Student: This site sets an awkward chemical problem. Oily and aromatic surface (Trp56, Tyr62, Tyr85, Leu89, Pro90, Leu91) lies right beside arginines (Arg59, Arg60, Arg81) and acids (Glu66, Glu69, Glu73), so a binder has to bury greasy groups while matching charges of both signs. The target is a DUF3775 domain-containing protein from Hyphomicrobiales, and the binder is a 94-residue miniprotein that meets it mainly through its helices 2 and 3.

Target sequence: MLTLDPGKVCRIVARARALDTGRPENFPEDRARRELLEIIRTLNEREQVELVALCWVGRRTYAPEEWEEALSEARAAHSERTAEYLAGLPLLADCLEGGLARFGQGCSGFEDGNL

Starting binder: SAADQFERIRDLISEVAREYLRENPGADPERRRRIRDLIEEVRAFRVERRFGLSPRLTRRFIRVALFDLFSLVQDDDEKVERVQRLIAMLDRVR

Co-folded model of the target and the binder:
């Protein structure tokens, strides 16, 4: 069962999308990547592990029914470099949104918070 | 080594995908976009290598990419045959 707060996921999605669209002539990619990395590092170990597994479900490496297997593998791979791994994925935003969608969630509903 | 063979298969996936885009400029725009996304996902495999992913998980990643590419190049028989050979190659990696 996915226990990670969707609001935290959606904030990470927003920052990752800025990296994808932040390649104009003068946008400092290093600063944006450091900010994404910092946000991920504020998550505790369980949250980072869930974020990795969510990404893998969004990439279809695992089906949503295989969530516990994805978590087990993400936990086994977890290290102090997990945040660097996530921040280095060029399609991170797509993977996380795709993962949320496979659990019946999405980021568009969060700004509407009054539903 | 298994790692070297996985790396070679990833490179060949990218090669087939880029050749498809070059040779099929009139293909469905959505299909072309999904193939460009696939190329980007293959690039991400290198980040995953530094993360220390298991060979079992690496095989799963590559299999997903190959089946996606297979479905995307169905209008090009030569590319279909190449992807089928890559799937067989992956199955032989220990």
């Amino acid at each position: 069962m996915l226990t990670l707060d969707p609001g935290k996921v959606c904030r990470i999605v927003a920052r990752a999308r800025a990296l994808d669209t932040g390649r104009p002539e003068n946008f400092p990619e290093d600063r944006a990547r450091r900010e994404l990395l910092e946000i991920i590092r504020t998550l505790n170990e369980r949250e980072q592990v869930e974020l990795v597994a969510l990404c893998w479900v969004g990439r279809r490496t695992y089906a949503p029914e295989e969530w516990e297997e994805a978590l087990s593998e993400a936990r086994a791979a977890h290290s102090e470099r997990t945040a660097e791994y996530l921040a280095g994925l060029p399609l991170l935003a797509d993977c996380l949104e795709g993962g949320l969608a496979r659990f019946g969630q999405g980021c568009s509903g969060f700004e509407d918070g009054n539903l | 080594s298994a790692a070297d063979q996985f790396e070679r298969i990833r490179d060949l996936i990218s090669e087939v995908a880029r050749e498809y885009l070059r040779e099929n400029p009139g293909a469905d725009p959505e299909r072309r976009r999904r193939i460009r996304d696939l190329i980007e996902e293959v690039r991400a495999f290198r980040v995953e290598r530094r993360f220390g992913l298991s060979p079992r998980l690496t095989r799963r990643f590559i299999r997903v990419a190959l089946f996606d590419l297979f479905s995307l190049v169905q209008d090009d028989d030569e590319k279909v045959e190449r992807v089928q050979r890559l799937i067989a190659m992956l199955d032989r990696v220990r």

Tutor: Every structure and every binding effect we discuss is computed, not measured, and may be mistaken. The incumbent is the best design so far, and each mutant is compared with it.

Student: Take the binder's helix 2 first. How would you classify the effect of A44L on interface affinity: enhancing, neutral or detrimental?

Tutor: Detrimental, by prediction, so Ala44 stays. Ala44 rests against the target's Pro90, and Leu44 does too, so the contacts don't explain the drop. Leucine's extra bulk may be poorly accommodated here.

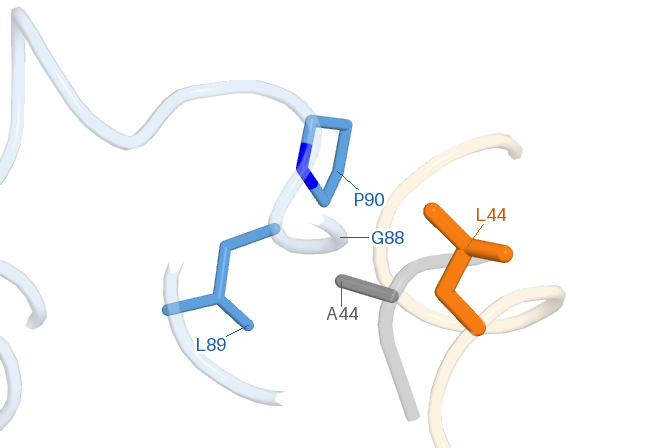
Close-up of A44L beside the target's Gly88, Leu89 and Pro90, with the old side chain gray, the new one orange and the target's residues blue. These views use one predicted model apiece and draw its polar contacts as dashes; the text goes by what most predictions agree on, which may be fewer bonds.

Student: A basic question about the middle of helix 2: what does F51Y do to affinity for the target?

Tutor: It raises it, according to the prediction, and Tyr51 joins the incumbent. Phe51 lies among the target's Val52, Ala77, His78, Thr82 and Tyr85. Tyr51 keeps Ala77, Thr82 and Tyr85, adds Arg81, and hydrogen-bonds to Thr82 and to the backbone of Ala77. The likely benefit is a ring that stays buried while its hydroxyl finds polar partners. Elsewhere, the binder's Glu40 loses its contact with Pro90.

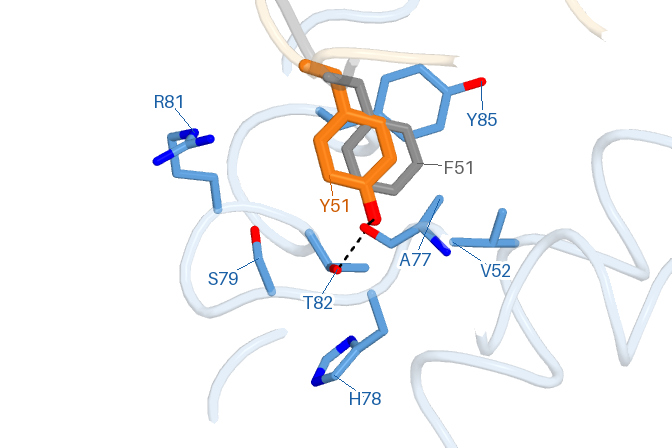
Close-up of F51Y, with the target's Ala77, Arg81, Thr82 and Tyr85 among the residues drawn.

Student: Now a double mutant, E41R on helix 2 with F61I on helix 3. Is the interaction with the target likely to be reinforced?

Tutor: No, it is predicted to be left about as it is, and neither substitution is kept. Glu41 forms a salt bridge with the target's Arg59, whereas Arg41 brings like charge near it and touches Leu91. Phe61 contacts Trp56, Arg59 and Thr61; Ile61 keeps only Thr61. New contacts from the binder's Asp37 to Leu91, and from Ser54 and Leu57 to Glu73, may offset those losses.

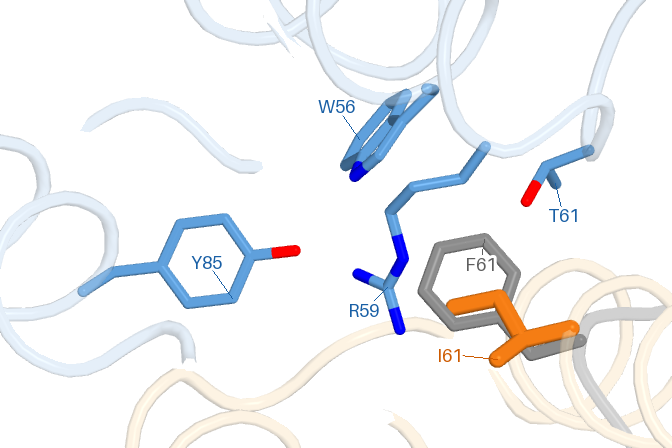
Close-up of F61I near the target's Trp56, Arg59, Thr61 and Tyr85.

Student: If E48Y on helix 2 were adopted, would it be worth keeping for binding purposes?

Tutor: No, predicted binding declines sharply with it, so Glu48 remains. Glu48 forms a salt bridge with the target's Arg59. Tyr48 offers a hydrogen bond to Arg59 and touches Arg59, Tyr85 and Leu89. That is more contact but no negative charge, which is probably what Arg59 calls for.

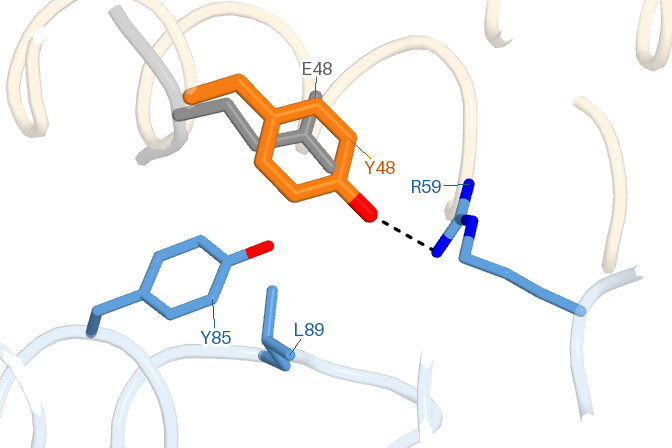
Close-up of E48Y near the target's Arg59, Tyr85 and Leu89.

Student: Classify a triple mutant for me: A44V and Y51F on helix 2, with R60Q on helix 3.

Tutor: Strongly detrimental, by prediction; none of the three is kept. In the incumbent, Ala44 touches the target's Pro90, Tyr51 makes its two hydrogen bonds, and Arg60 pairs with Glu66, lies against Thr61 and Tyr62, and hydrogen-bonds to the backbone of Thr61. The model cannot place the mutant reliably, so there are no new contacts to read. Y51F removes a hydroxyl and R60Q a positive charge, and either loss could contribute.

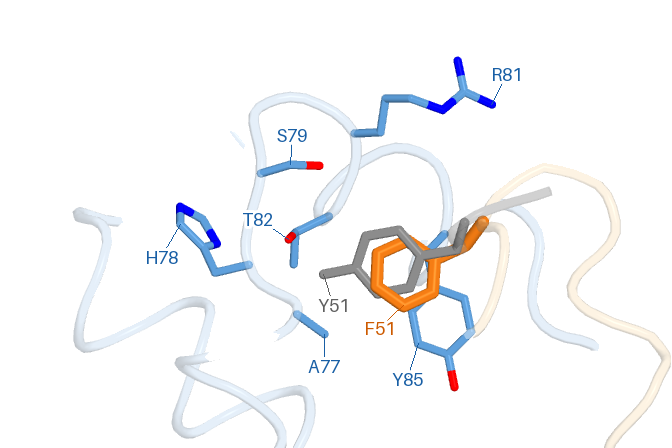
Close-up of Y51F, with the target's Ala77, Arg81, Thr82 and Tyr85 among the residues drawn.

Student: What do E40I and E48L on helix 2, together with S54G in the loop after it, do to affinity?

Tutor: Together they reduce it, by a large predicted margin, and all three are dropped. Glu40 touches the target's Leu91, while Ile40 only grazes Pro90. Leu48 lies against Tyr85 but gives up the salt bridge with Arg59. Ser54 sits loosely near Glu73, and Gly54 makes no lasting contact. Tyr51 also loses its bond to the backbone of Ala77. The missing charge at 48 is a plausible cause, though the trio cannot be separated.

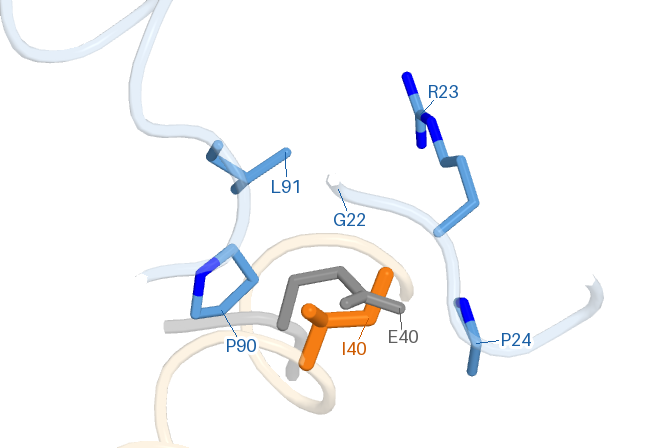
Close-up of E40I, with the target's Pro90 and Leu91 among the residues drawn.

Student: Is binding likely to be reinforced by E48D on helix 2 combined with L57V and V64G on helix 3?

Tutor: Yes, likely reinforced, by prediction, and all three enter the incumbent. Asp48 keeps the salt bridge with the target's Arg59 and gains a hydrogen bond to Tyr85. Leu57 touches Trp56 and Tyr62; Val57 touches Trp56 and Glu73. Val64 merely brushes Arg59, Arg60 and Thr61, and Gly64 makes no steady contact. Tyr51 lets go of Arg81. Keeping the acid at 48 probably helps, but the gain belongs to the set.

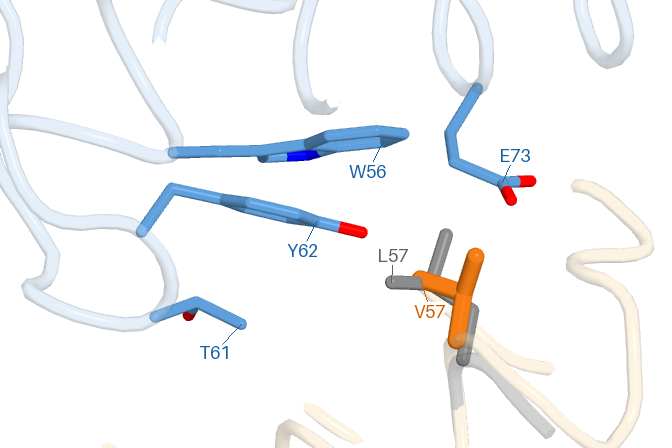
Close-up of L57V near the target's Trp56, Thr61, Tyr62 and Glu73.

Student: Would F45R and R50N, both on helix 2, be worth keeping?

Tutor: Not especially; predicted binding barely changes, and the incumbent stands. Phe45 only skims the target's Arg59, and Arg45 has no steady contact. Residue 50 hydrogen-bonds to Arg81 through its own backbone, which may be why Asn50 still does so. Elsewhere, Glu41 loses its salt bridge with Arg59, Val47 its contact with Leu89, and Asp48 its bond to Tyr85. Glu40 gains Pro90, and Asp37 gains Leu91 but nears the like-charged Asp94.

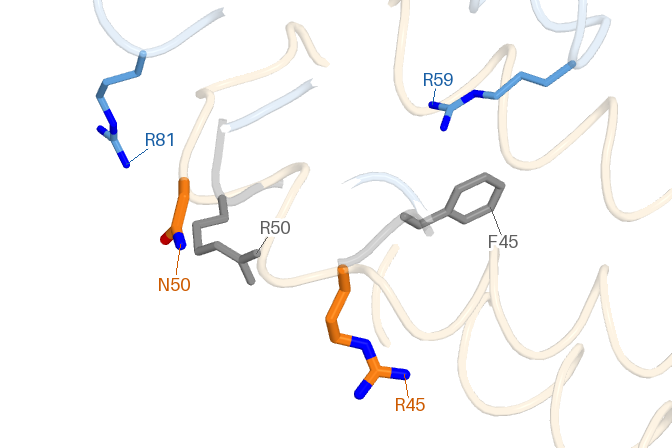
Close-up of R50N and F45R near the target's Arg59 and Arg81.

Student: And E40R, near the start of helix 2: enhancing, neutral or detrimental?

Tutor: Detrimental, by prediction, so Glu40 stays. Both Glu40 and Arg40 only graze the target's Pro90 and Leu91, so the contacts don't account for the loss. The reversed charge may matter, but that is a guess.

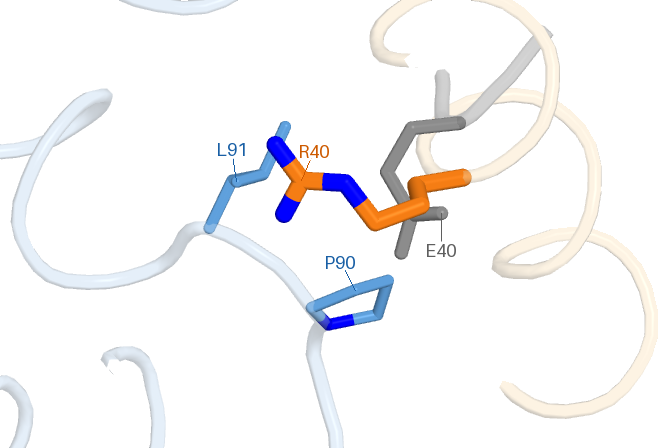
Close-up of E40R near the target's Pro90 and Leu91.

Student: What does L53A, in the loop between helices 2 and 3, do to affinity?

Tutor: It lowers it greatly, by prediction, and Leu53 is retained. Leu53 lies against the target's Trp56; Ala53 just brushes Ala77. Val47 also loses Gly88 and Leu89, and Tyr51 its bond to the backbone of Ala77, while Tyr51 gains Val52 and Asp37 gains Leu91. Alanine is probably too small to cover the tryptophan.

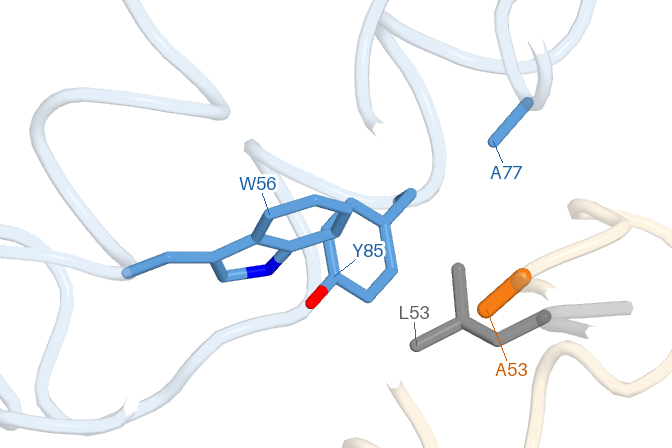
Close-up of L53A near the target's Trp56, Ala77 and Tyr85.

Student: Is the interaction likely to be reinforced by V47W on helix 2?

Tutor: No, likely undermined, and badly, by prediction; Val47 remains. Val47 nestles against the target's Tyr85, Gly88 and Leu89, whereas Trp47 has no steady contact. Asp48 loses both its salt bridge with Arg59 and its bond to Tyr85, and Tyr51 its bond to the backbone of Ala77. New contacts from Glu40 to Pro90, Glu41 to Leu91 and Ser54 to Glu73 do not make up for this. Tryptophan is probably too big for the space valine fills.

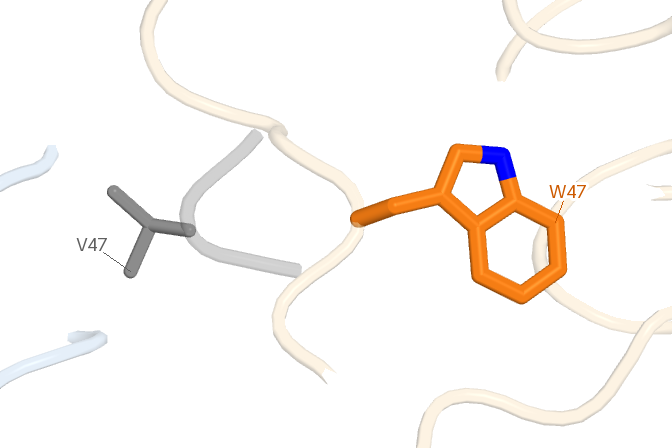
Close-up of V47W, with the old binder laid onto the new pose and no target residue close enough to be drawn.

Student: If D48E on helix 2 and R56Y on helix 3 were adopted together, would they be worth keeping?

Tutor: No, predicted binding declines with them, and the incumbent is unchanged. Glu48 keeps the salt bridge with the target's Arg59 but only touches Tyr85, without the hydrogen bond. Arg56 forms salt bridges with Glu69 and Glu73; Tyr56 has a hydrogen bond to Glu69 and contacts with Tyr62, Glu69 and Glu73. Tyr51 regains Arg81, and Ser54 bonds to Glu73. Losing positive charge opposite two acids may well hurt, though the pair is not separated.

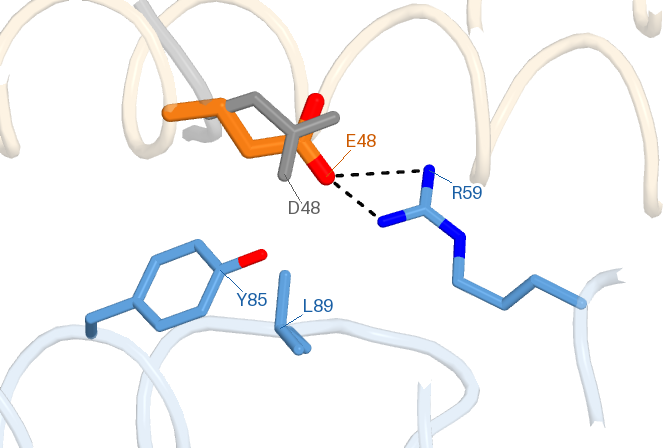
Close-up of D48E near the target's Arg59, Tyr85 and Leu89.

Student: Classify E40I with R50G, both on helix 2.

Tutor: Detrimental, by prediction; neither is kept. Ile40 rests more firmly on the target's Pro90 than Glu40 does, and Gly50 keeps the backbone hydrogen bond to Arg81. Asp37 and Glu41 gain Leu91, and Ser54 bonds to Glu73. But Val47 loses Tyr85, Gly88 and Leu89, and that lost nonpolar contact may outweigh the gains.

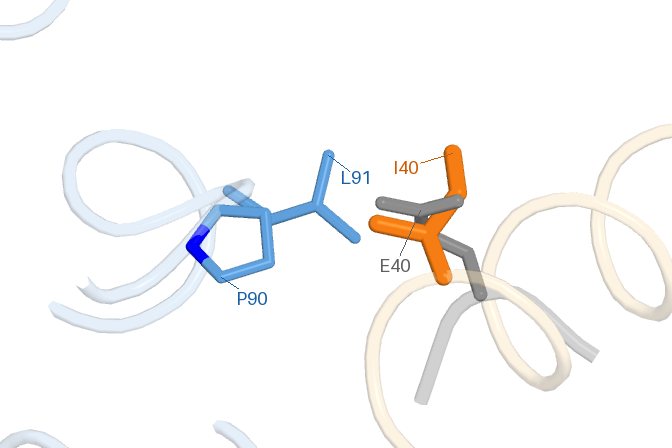
Close-up of E40I near the target's Pro90 and Leu91.

Student: What happens to affinity with V47P on helix 2, R56K on helix 3 and R94N at the chain's end?

Tutor: It falls, by prediction, and all three are set aside. The whole pose shifts. Pro47 has no steady contact with the target, Lys56 keeps Glu69 but not Glu73, and residue 94 has no steady contact before or after. Asp48 loses Arg59 and Tyr85, and Tyr51 the backbone of Ala77. In return, Asp37 gains Leu91, Glu40 gains Pro90, and the backbone of Arg50 bonds to Ser79. The lost nonpolar contact at 47 is a likely factor, but not an isolated one.

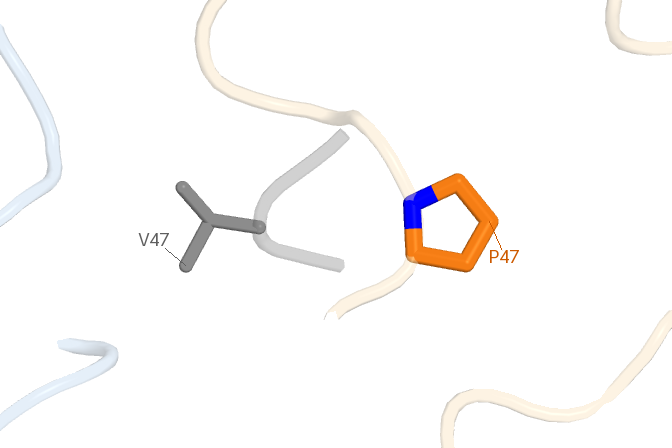
Close-up of V47P, with the old binder laid onto the new pose and no target residue close enough to be drawn.

Student: Is binding likely to be reinforced by A44F on helix 2?

Tutor: No, likely undermined, by prediction, so Ala44 stays. Phe44 still touches the target's Pro90, as Ala44 does, but Val47 loses Gly88. Excess bulk is again the likely trouble.

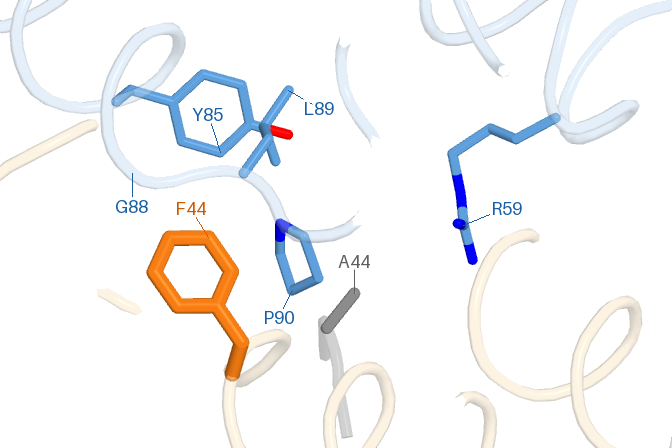
Close-up of A44F, with the target's Tyr85, Gly88, Leu89 and Pro90 among the residues drawn.

Student: Would E41D and R50Y on helix 2, with R56A on helix 3, be worth keeping?

Tutor: No, predicted binding drops steeply with them, and none is adopted. Asp41 keeps the salt bridge with the target's Arg59. Tyr50 only skims Arg81, without the backbone hydrogen bond. Ala56 just brushes Glu73, so both of Arg56's salt bridges go, while Ser54 gains a bond to Glu73. The lost positive charge at 56 is a reasonable suspect among the three.

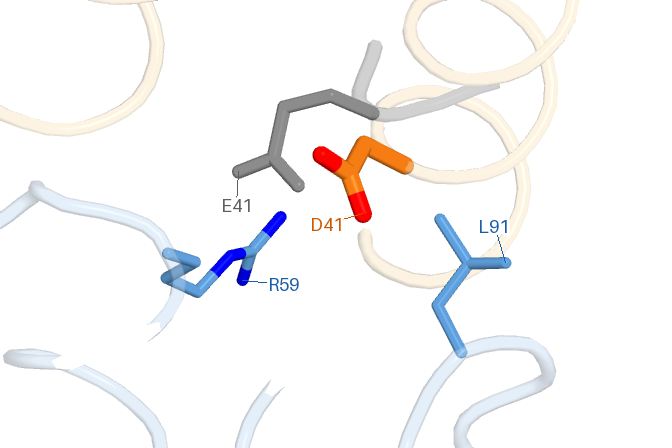
Close-up of E41D near the target's Arg59 and Leu91.

Student: How do you classify Y51L on helix 2 with F61I on helix 3?

Tutor: Strongly detrimental, by prediction; Tyr51 and Phe61 remain. Leu51 still touches the target's Ala77, Thr82 and Tyr85 but loses both hydrogen bonds. Phe61 contacts Trp56, Arg59 and Thr61, while Ile61 only grazes Trp56 and Thr61. Asp48 gains contact with Tyr85, and Ser54 a bond to Glu73. Leucine has no polar group to replace the hydroxyl, which probably contributes.

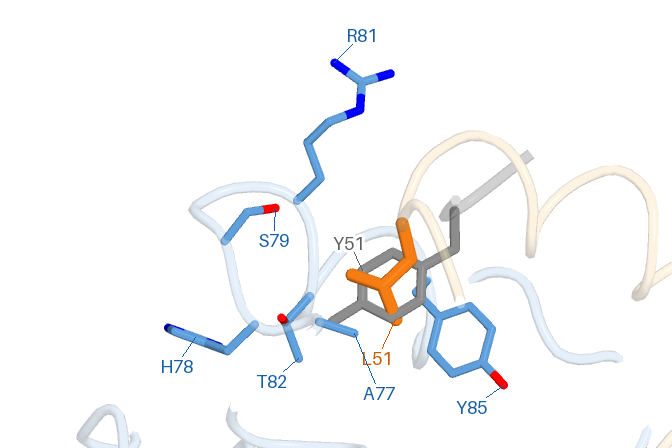
Close-up of Y51L, with the target's Ala77, Arg81, Thr82 and Tyr85 among the residues drawn.

Student: What does pairing E41K on helix 2 with R56K on helix 3 do to affinity?

Tutor: It raises it, by prediction, and both lysines are carried forward. Glu41's salt bridge with the target's Arg59 gives way to Lys41's hydrogen bond to the backbone of Arg59, plus contact with that residue. Lys56 keeps the salt bridges with Glu69 and Glu73. Glu40 gains Pro90, Asp48 touches Tyr85, and Asp68 pairs with Arg60, while Phe61 loses Trp56 and Thr61. The polar partner may offset the like charge near Arg59, but the two substitutions are not separated.

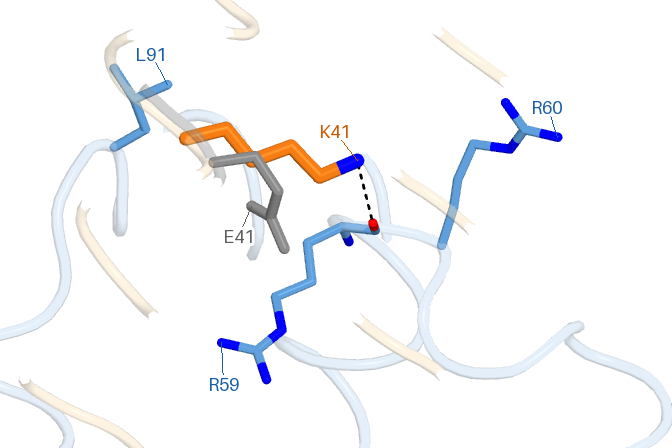
Close-up of E41K near the target's Arg59, Arg60 and Leu91.

Student: Which design stands as the overall best, then?

Tutor: This last mutant, which carries E41K, E48D, F51Y, R56K, L57V and V64G. It is predicted to bind far better than the starting design, and its modelled interface is confident.

Final binder: SAADQFERIRDLISEVAREYLRENPGADPERRRRIRDLIEKVRAFRVDRRYGLSPKVTRRFIRGALFDLFSLVQDDDEKVERVQRLIAMLDRVR

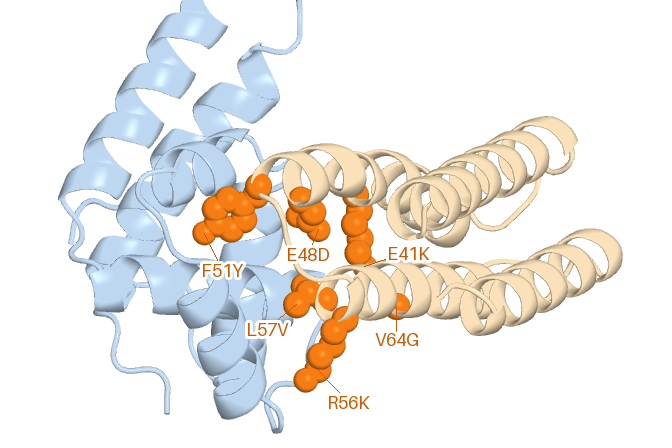
The whole final complex, target pale blue and binder pale orange, with the side chains that differ from the start shown as orange spheres.

Student: So what does this target want from a binder?

Tutor: The predictions favor matching each patch in kind. Opposite Arg59, position 48 wants an acid: tyrosine alone fares far worse, and leucine fails within a set. Aspartate looks at least as good as glutamate, though neither swap between them was tried alone. Opposite Glu69 and Glu73, position 56 seems to want positive charge, since tyrosine and alanine both appear in losing sets. Arg60, which faces Glu66, is best left alone, though only glutamine was tried there, in company.

In the greasy part, position 51 wants tyrosine, a ring with a hydroxyl; its advantage over phenylalanine is seen in isolation. Position 53 wants leucine's size against Trp56. Position 47 wants valine, and tryptophan there is costly. Position 44 wants to stay small, because leucine and phenylalanine each hurt on their own.

Some positions remain less certain. Glutamate at 40 beats arginine, for reasons the contacts don't show. Position 41 accepts glutamate or lysine, with lysine's benefit tied to its partner. Position 50 works through its backbone, so its side chain may matter less, though only asparagine came through without a loss. Isoleucine at 61 appears in one neutral pair and one very poor one, so phenylalanine is the safer choice. Above all, avoid extra bulk beside Pro90 and Tyr85, and avoid trading a charge pair for mere contact.